User: What surface of L-fucose mutarotase, from Actinomycetes, does this nanobody cover?

Target sequence: MLLGIDPLLTGELLSALDAMGHSDGICVADAHFPAARLGRRVLDLPGAGTPAVVRAVRSVLPLDDTDPLDLMQPADDGRLPVQDELVTAARLDPAEARMVERHAFYDLAARCFVVVRTGETRTYGNAIVRKGVVPAAREGA

Starting nanobody: DVQLQESGGGLVQAGGSLRLSCAASGSLDSFDIVGWWRQAPGKEREFVARITSSRSIKLADSVKGRFTISIDSAENTLALQMNRLKPEDTAVYYCFADLTGEYWGQGTQVTVSS

Structure prediction before any mutation:
């Protein structure tokens, strides 16, 4: 736990986020998601929900310009309340969130730099956030 | 904290133009995203336009072809040029900037009379 850093950003998670390159994805997975099977690197945050983890990640991670946020398309068309929370947590225009069919989402998650396995019990509570370019350092405050 | 101050709002006839400006106390180039949202009475705040640090621009479909977003790095101001205004563009327009969290201006009223 560090001053100015969200408590959910553990040393292991910070290390992964720093190591990600431009357009690399982090998959923030609900408790139903096959993280252990698909993930190249799996980190566990079982006490957290996916919107809280996305919010924490977004406190240090800039968004990719092209495909900043992928959400898993529910079986019925539309967007579930947990997915509205994920969009809000990412601080993103809802129109920029891409809805991805379930099996395609698995394929994208398998290519992510890291998968965070959470305790989110709501179904379709998964997101892939892609890293942008860190802008120039701010002068003044 | 970064302070954002909008100007340029007002009353205009349909078909007219307005240019909104947003001055910032810190460099606009240091944010991941800067842009404009608007809120009509009784409605949720809605996206209008944004420009990223890499100068990628996105406009809401409802304003494409009519609105232009730009940054003047020399003057450190964000602008929204609004042309061919419609009554449905009537709203409070908010400047925003985002990096590790979001900053909002206080808003400027734009009223488009028919």

Model: Mostly loops, with some helix. The target offers an acidic patch (D65, D93, E96), a basic one (R58, R91) and nonpolar spots around P62 and P135. Numbering runs sequentially along each chain, without an antibody scheme. Every structure and change in binding here is computed, not measured. Each round is compared with the baseline, the best design so far.

User: Predicted binding after S53D/G101I: up, down or flat?

Model: Down. The binder's S53, in CDR2, only grazes target V133 and P135, and G101, in CDR3, hardly reaches target R91. The variant has no reliable pose, so its contacts are unknown. A charge beside nonpolar residues could be costly, as could replacing a flexible glycine with a branched side chain.

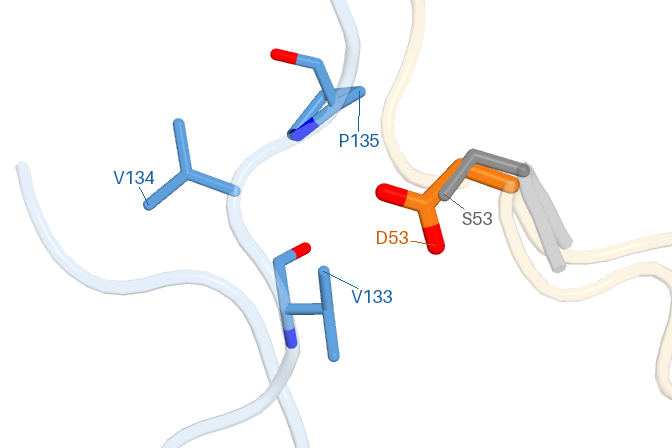
S53D laid onto the baseline pose near V133 and P135, with the old side chain gray, the new one orange and target residues blue. The close-ups each come from a single predicted structure, whose polar contacts are dashed; the text follows the consensus of the predictions, so the two can differ.

User: Does R50K/E102W bring stronger predicted binding than the baseline?

Model: No, it weakens, and the model cannot place the variant with confidence. R50 in CDR2 forms a salt bridge with target E96, while E102 in CDR3 rests against target R91. Lysine keeps the charge but may lack arginine's reach, and tryptophan removes an acid beside a basic patch. Either could be responsible.

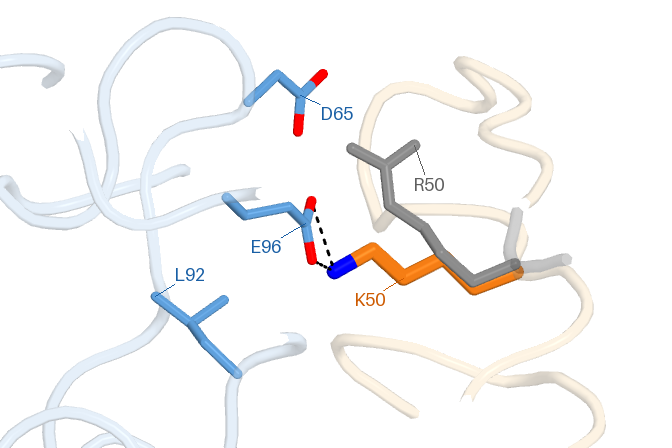
R50K with target D65, L92 and E96.

User: Is it true that K58H/D98N would leave binding unaffected?

Model: No, it is predicted to drop, with no dependable pose. The binder's K58, in CDR2, lies against target E96, and D98 in CDR3 makes salt bridges to target R58 and R91. Both swaps largely or wholly remove a charge that complements the target, a plausible reason for the loss.

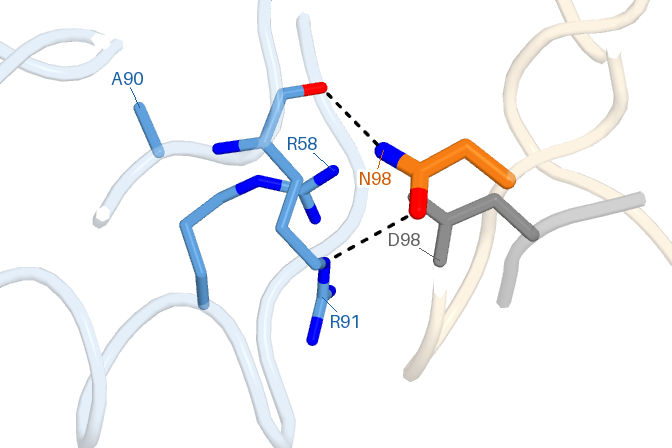
D98N with target R58, A90 and R91.

User: True or false: T52I/G101D would cost the binder some binding.

Model: True, binding is lost in the prediction, and the pose is uncertain. T52 in CDR2 sits against target D65, where a hydroxyl probably suits better than isoleucine's hydrocarbon. Aspartate at binder position 101 might seem a match for nearby target R91, but this pair shows no benefit.

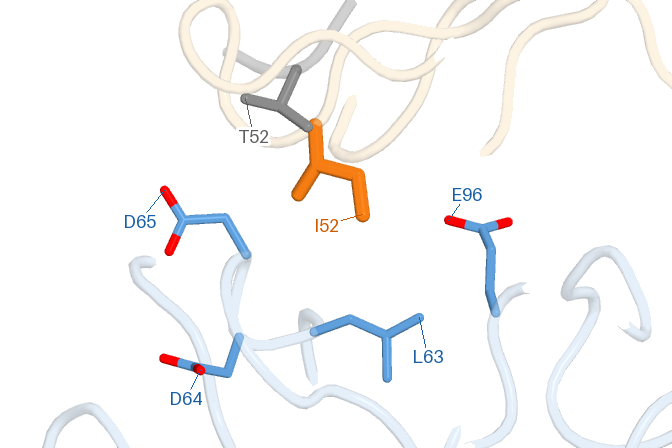
T52I with target L63, D64, D65 and E96.

User: Where does D32N/S54L send predicted binding: up, down or flat?

Model: Up, by a lot. In CDR1, N32 does what D32 does, touching target P62 and hydrogen-bonding to the backbone of L63, but without a charge. In CDR2, L54 trades serine's hydrogen bond to target D65 for packing against D65 and V133. Added nonpolar contact and less negative charge near an acidic loop may both help. The baseline takes both swaps.

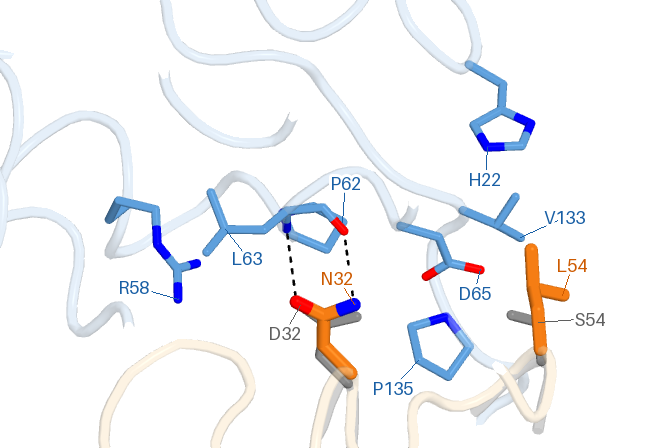
D32N and S54L with target P62, L63, D65 and V133.

User: Does N32V/R50M improve on that new baseline?

Model: No, predicted binding weakens sharply, and no trustworthy pose emerges. Valine has no polar group to offer the target's L63 backbone as N32 does, and methionine cannot replace R50's salt bridge to target E96. Both positions seem to need more than hydrophobic bulk.

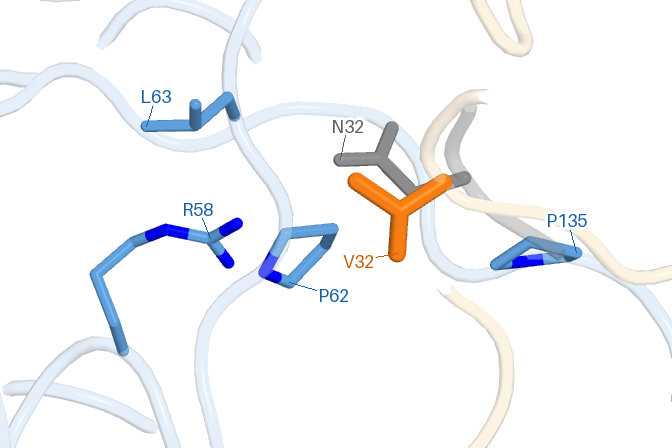
N32V overlaid on the baseline pose beside target P62 and L63.

User: Would S30W/R50Y leave binding as it is?

Model: No, a steep drop is predicted. S30 in CDR1 only brushes target P135 in this baseline, so there is little contact to lose, though tryptophan may not fit. Tyrosine gives up R50's charge pairing with target E96. With the variant's placement unresolved, these remain inferences.

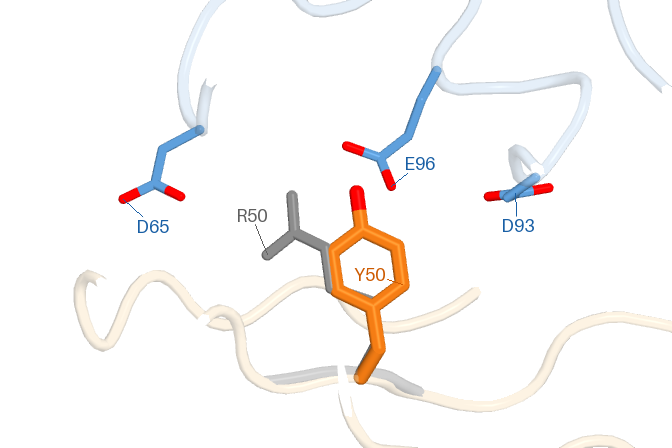
R50Y set on the baseline pose near target D65, D93 and E96.

User: True or false: S27N/E102Y would give up some binding.

Model: True, a great deal is predicted to go, and the pose is in doubt. S27 in CDR1 hydrogen-bonds to target R138, which the longer asparagine might not manage. E102 lies against target R91, and an aromatic replacement again appears in a losing pair, perhaps because that arginine prefers an acidic neighbor.

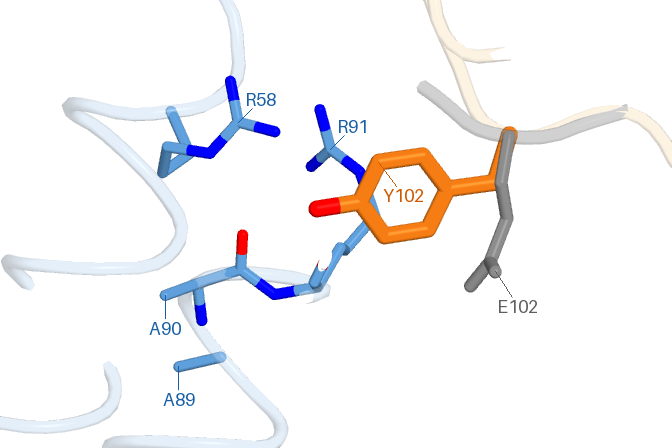
E102Y superposed on the baseline pose near target R58 and R91.

User: Up, down or flat for predicted binding with S53N/G101S?

Model: Up, substantially. S53 rests on target P135 in the baseline; N53 keeps that contact and adds a hydrogen bond to the backbone of target V133. A neutral amide can reach a backbone group without bringing the charge of the aspartate tried earlier. S101, like the glycine, scarcely meets target R91. The new bond is the visible explanation, though serine could contribute, and both swaps carry forward.

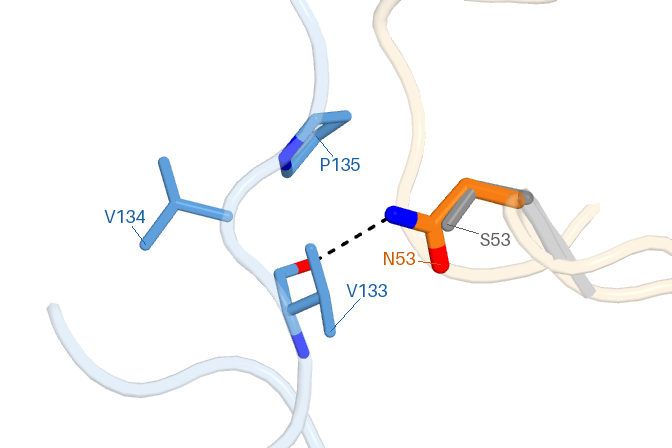
S53N with target V133, V134 and P135.

User: Does L54K/L99M bind more strongly than the baseline?

Model: No, predicted binding is much weaker, with no convincing pose. L54 packs against target V133, an unpromising partner for a charged lysine. L99 in CDR3 contacts target P135 and hydrogen-bonds through its backbone to target R91. Methionine could keep that bond in principle, but its flexible side chain may fit less well.

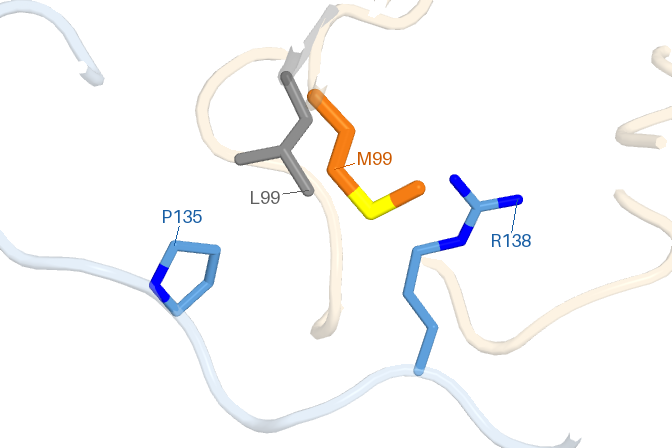
L99M placed on the baseline pose near target P135 and R138.

User: Is it true that S30M/L99I would make no difference to binding?

Model: No, it is expected to drop. I99 preserves leucine's backbone bond to target R91 and its contact with P135. S30, now against target R138, becomes a methionine that merely skims target P135. The lost contact may matter, or isoleucine's different branching; the contacts alone do not settle it.

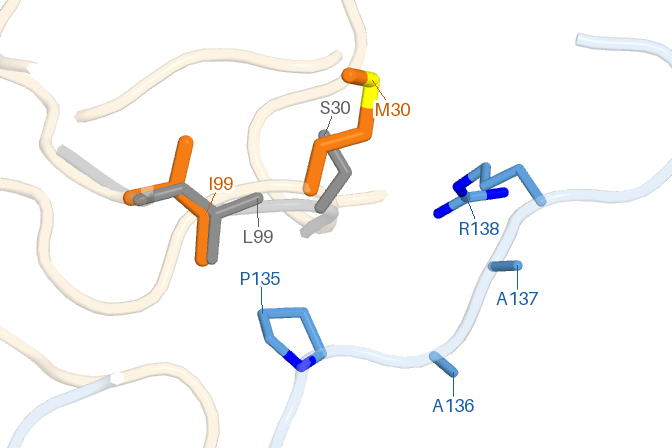
L99I and S30M with target P135, A136 and R138.

User: True or false: T100W/E102W would cost some binding.

Model: True, and the predicted loss is large. In CDR3, T100 sits against target S59 and E102 against target R91. Two tryptophans may crowd this edge of the interface while also removing an acid, although the model finds no firm pose to confirm that.

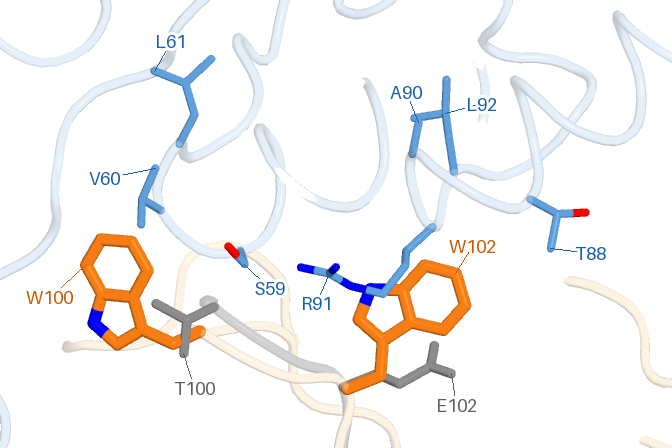
T100W and E102W laid over the baseline pose near target S59 and R91.

User: Predicted binding after L54W/K58H: up, down or flat?

Model: Far down. W54 keeps leucine's contact with target V133 and adds P135. The binder's K58, which by now forms a salt bridge with target D93 and lies against E96, becomes a histidine with no lasting contact. Binder R50 gains some packing on target E96. Losing the bridge is a likely cause, though tryptophan's bulk may share the blame.

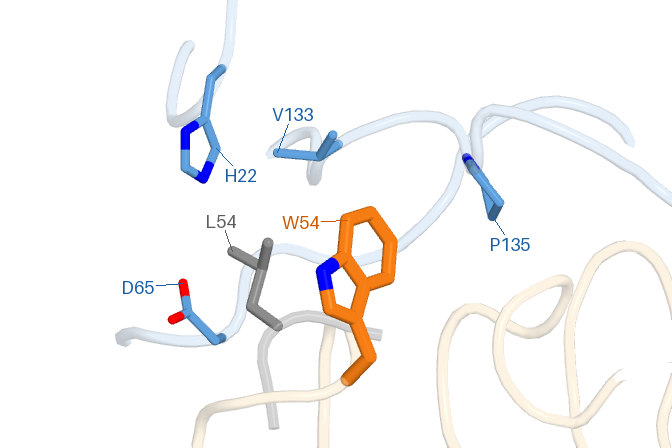
L54W with target H22, D65, V133 and P135.

User: Does N32D/N53S, restoring two starting residues, strengthen binding?

Model: No, predicted binding weakens greatly. D32 makes the same contacts as N32 with target P62 and L63, so any effect there may come from charge. S53 loses the bond to the target's V133 backbone and barely reaches P135. Together the asparagines matter, but their shares are not separated.

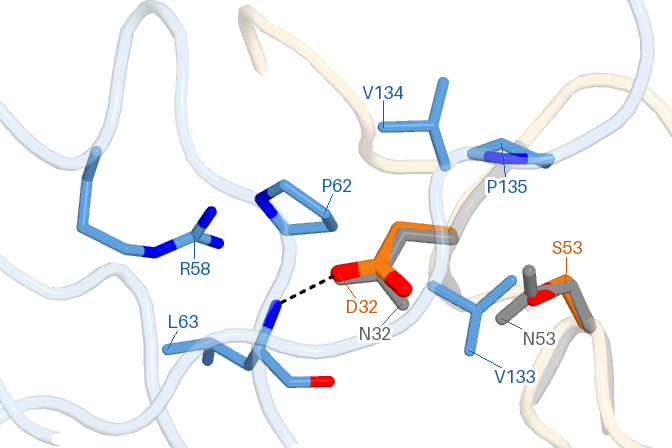
N32D and N53S with target P62, L63, V133 and P135.

User: Is it true that I33R/T100S would leave binding unchanged?

Model: No, it is predicted to rise. I33 in CDR1 contacts target L63. R33 keeps that contact, hydrogen-bonds to the backbone of target D64 and forms a salt bridge with target E96. Arginine's long stem can pack while its charged tip reaches the acidic patch. S100 gives up threonine's packing on target S59 and only grazes R58, S59 and R91, so arginine is the likelier contributor. Both join the baseline.

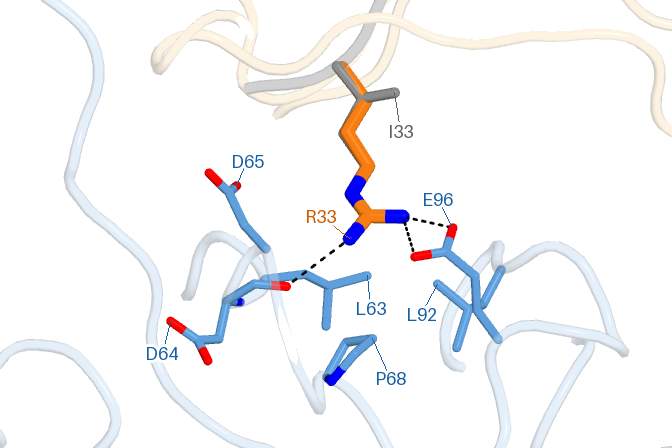
I33R with target L63, D64 and E96.

User: True or false: R50N/L54Y would sacrifice some binding.

Model: True, with a large predicted loss. N50 hardly reaches target E96, so R50's salt bridge is gone. Y54 adds target H22 to leucine's contacts with D65 and V133. Nearby, binder T52 loses a hydrogen bond to target D65 while binder S56 gains one. The extra aromatic contact apparently does not make up for the bridge, and may itself disturb CDR2.

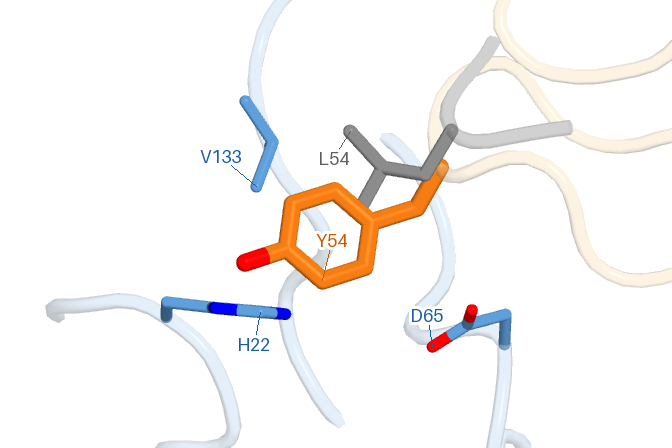
L54Y with target H22, D65 and V133.

User: And N32L/D98Y: is predicted binding up, down or flat?

Model: Down heavily, with no credible pose. Leucine lacks the amide that N32 presents to the target's L63 backbone, and tyrosine cannot reproduce D98's salt bridges to target R58 and R91. Both swaps probably remove useful polar anchors.

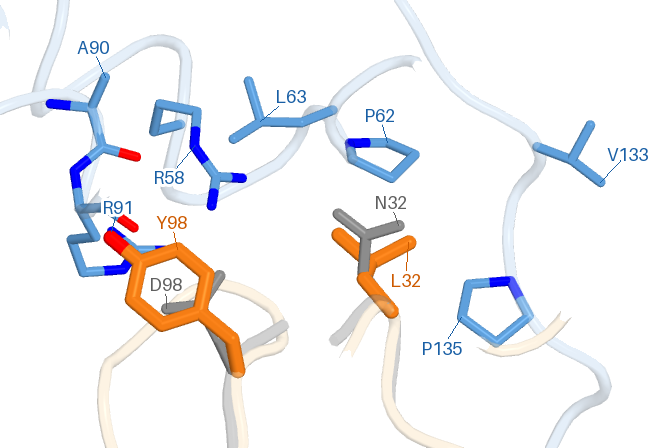
N32L and D98Y mapped onto the baseline pose near target R58, P62, L63 and R91.

User: Which design comes out best overall?

Model: The one carrying D32N/I33R/S53N/S54L/T100S/G101S. Its predicted binding is far better than that of the starting nanobody, and its interface is modelled with confidence.

Final sequence: DVQLQESGGGLVQAGGSLRLSCAASGSLDSFNRVGWWRQAPGKEREFVARITNLRSIKLADSVKGRFTISIDSAENTLALQMNRLKPEDTAVYYCFADLSSEYWGQGTQVTVSS

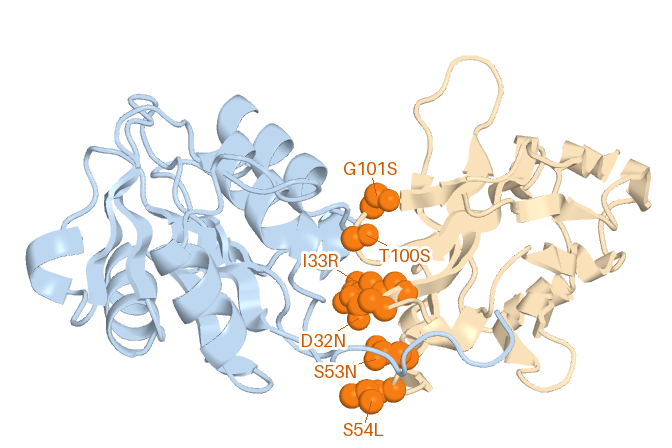
The final complex, with the target pale blue, the binder pale orange and side chains that differ from the start as orange spheres.

User: So what does this target want from a binder?

Model: The predictions favor matching its charges. On the binder, R33 and R50 pair with target E96, K58 with target D93, and D98 with target R58 and R91, while E102 lies against R91. Framework W37 and F47 also pack on target D93, though neither is varied.

They favor neutral amides at binder positions 32 and 53, bonding to the target backbone at L63 and V133, and leucines at 54 and 99, against target V133 and P135. Small hydroxyl side chains at binder 52 and 56 sit by target D65, and serines suffice at 100 and 101.

They disfavor replacing R50, even with lysine, removing the charge at binder 58 or 98, making 32 hydrophobic, and putting large aromatics at 54, 100 or 102. Every swap comes paired with another, so these preferences are inferred from combinations, and they are least certain where the variant has no reliable pose.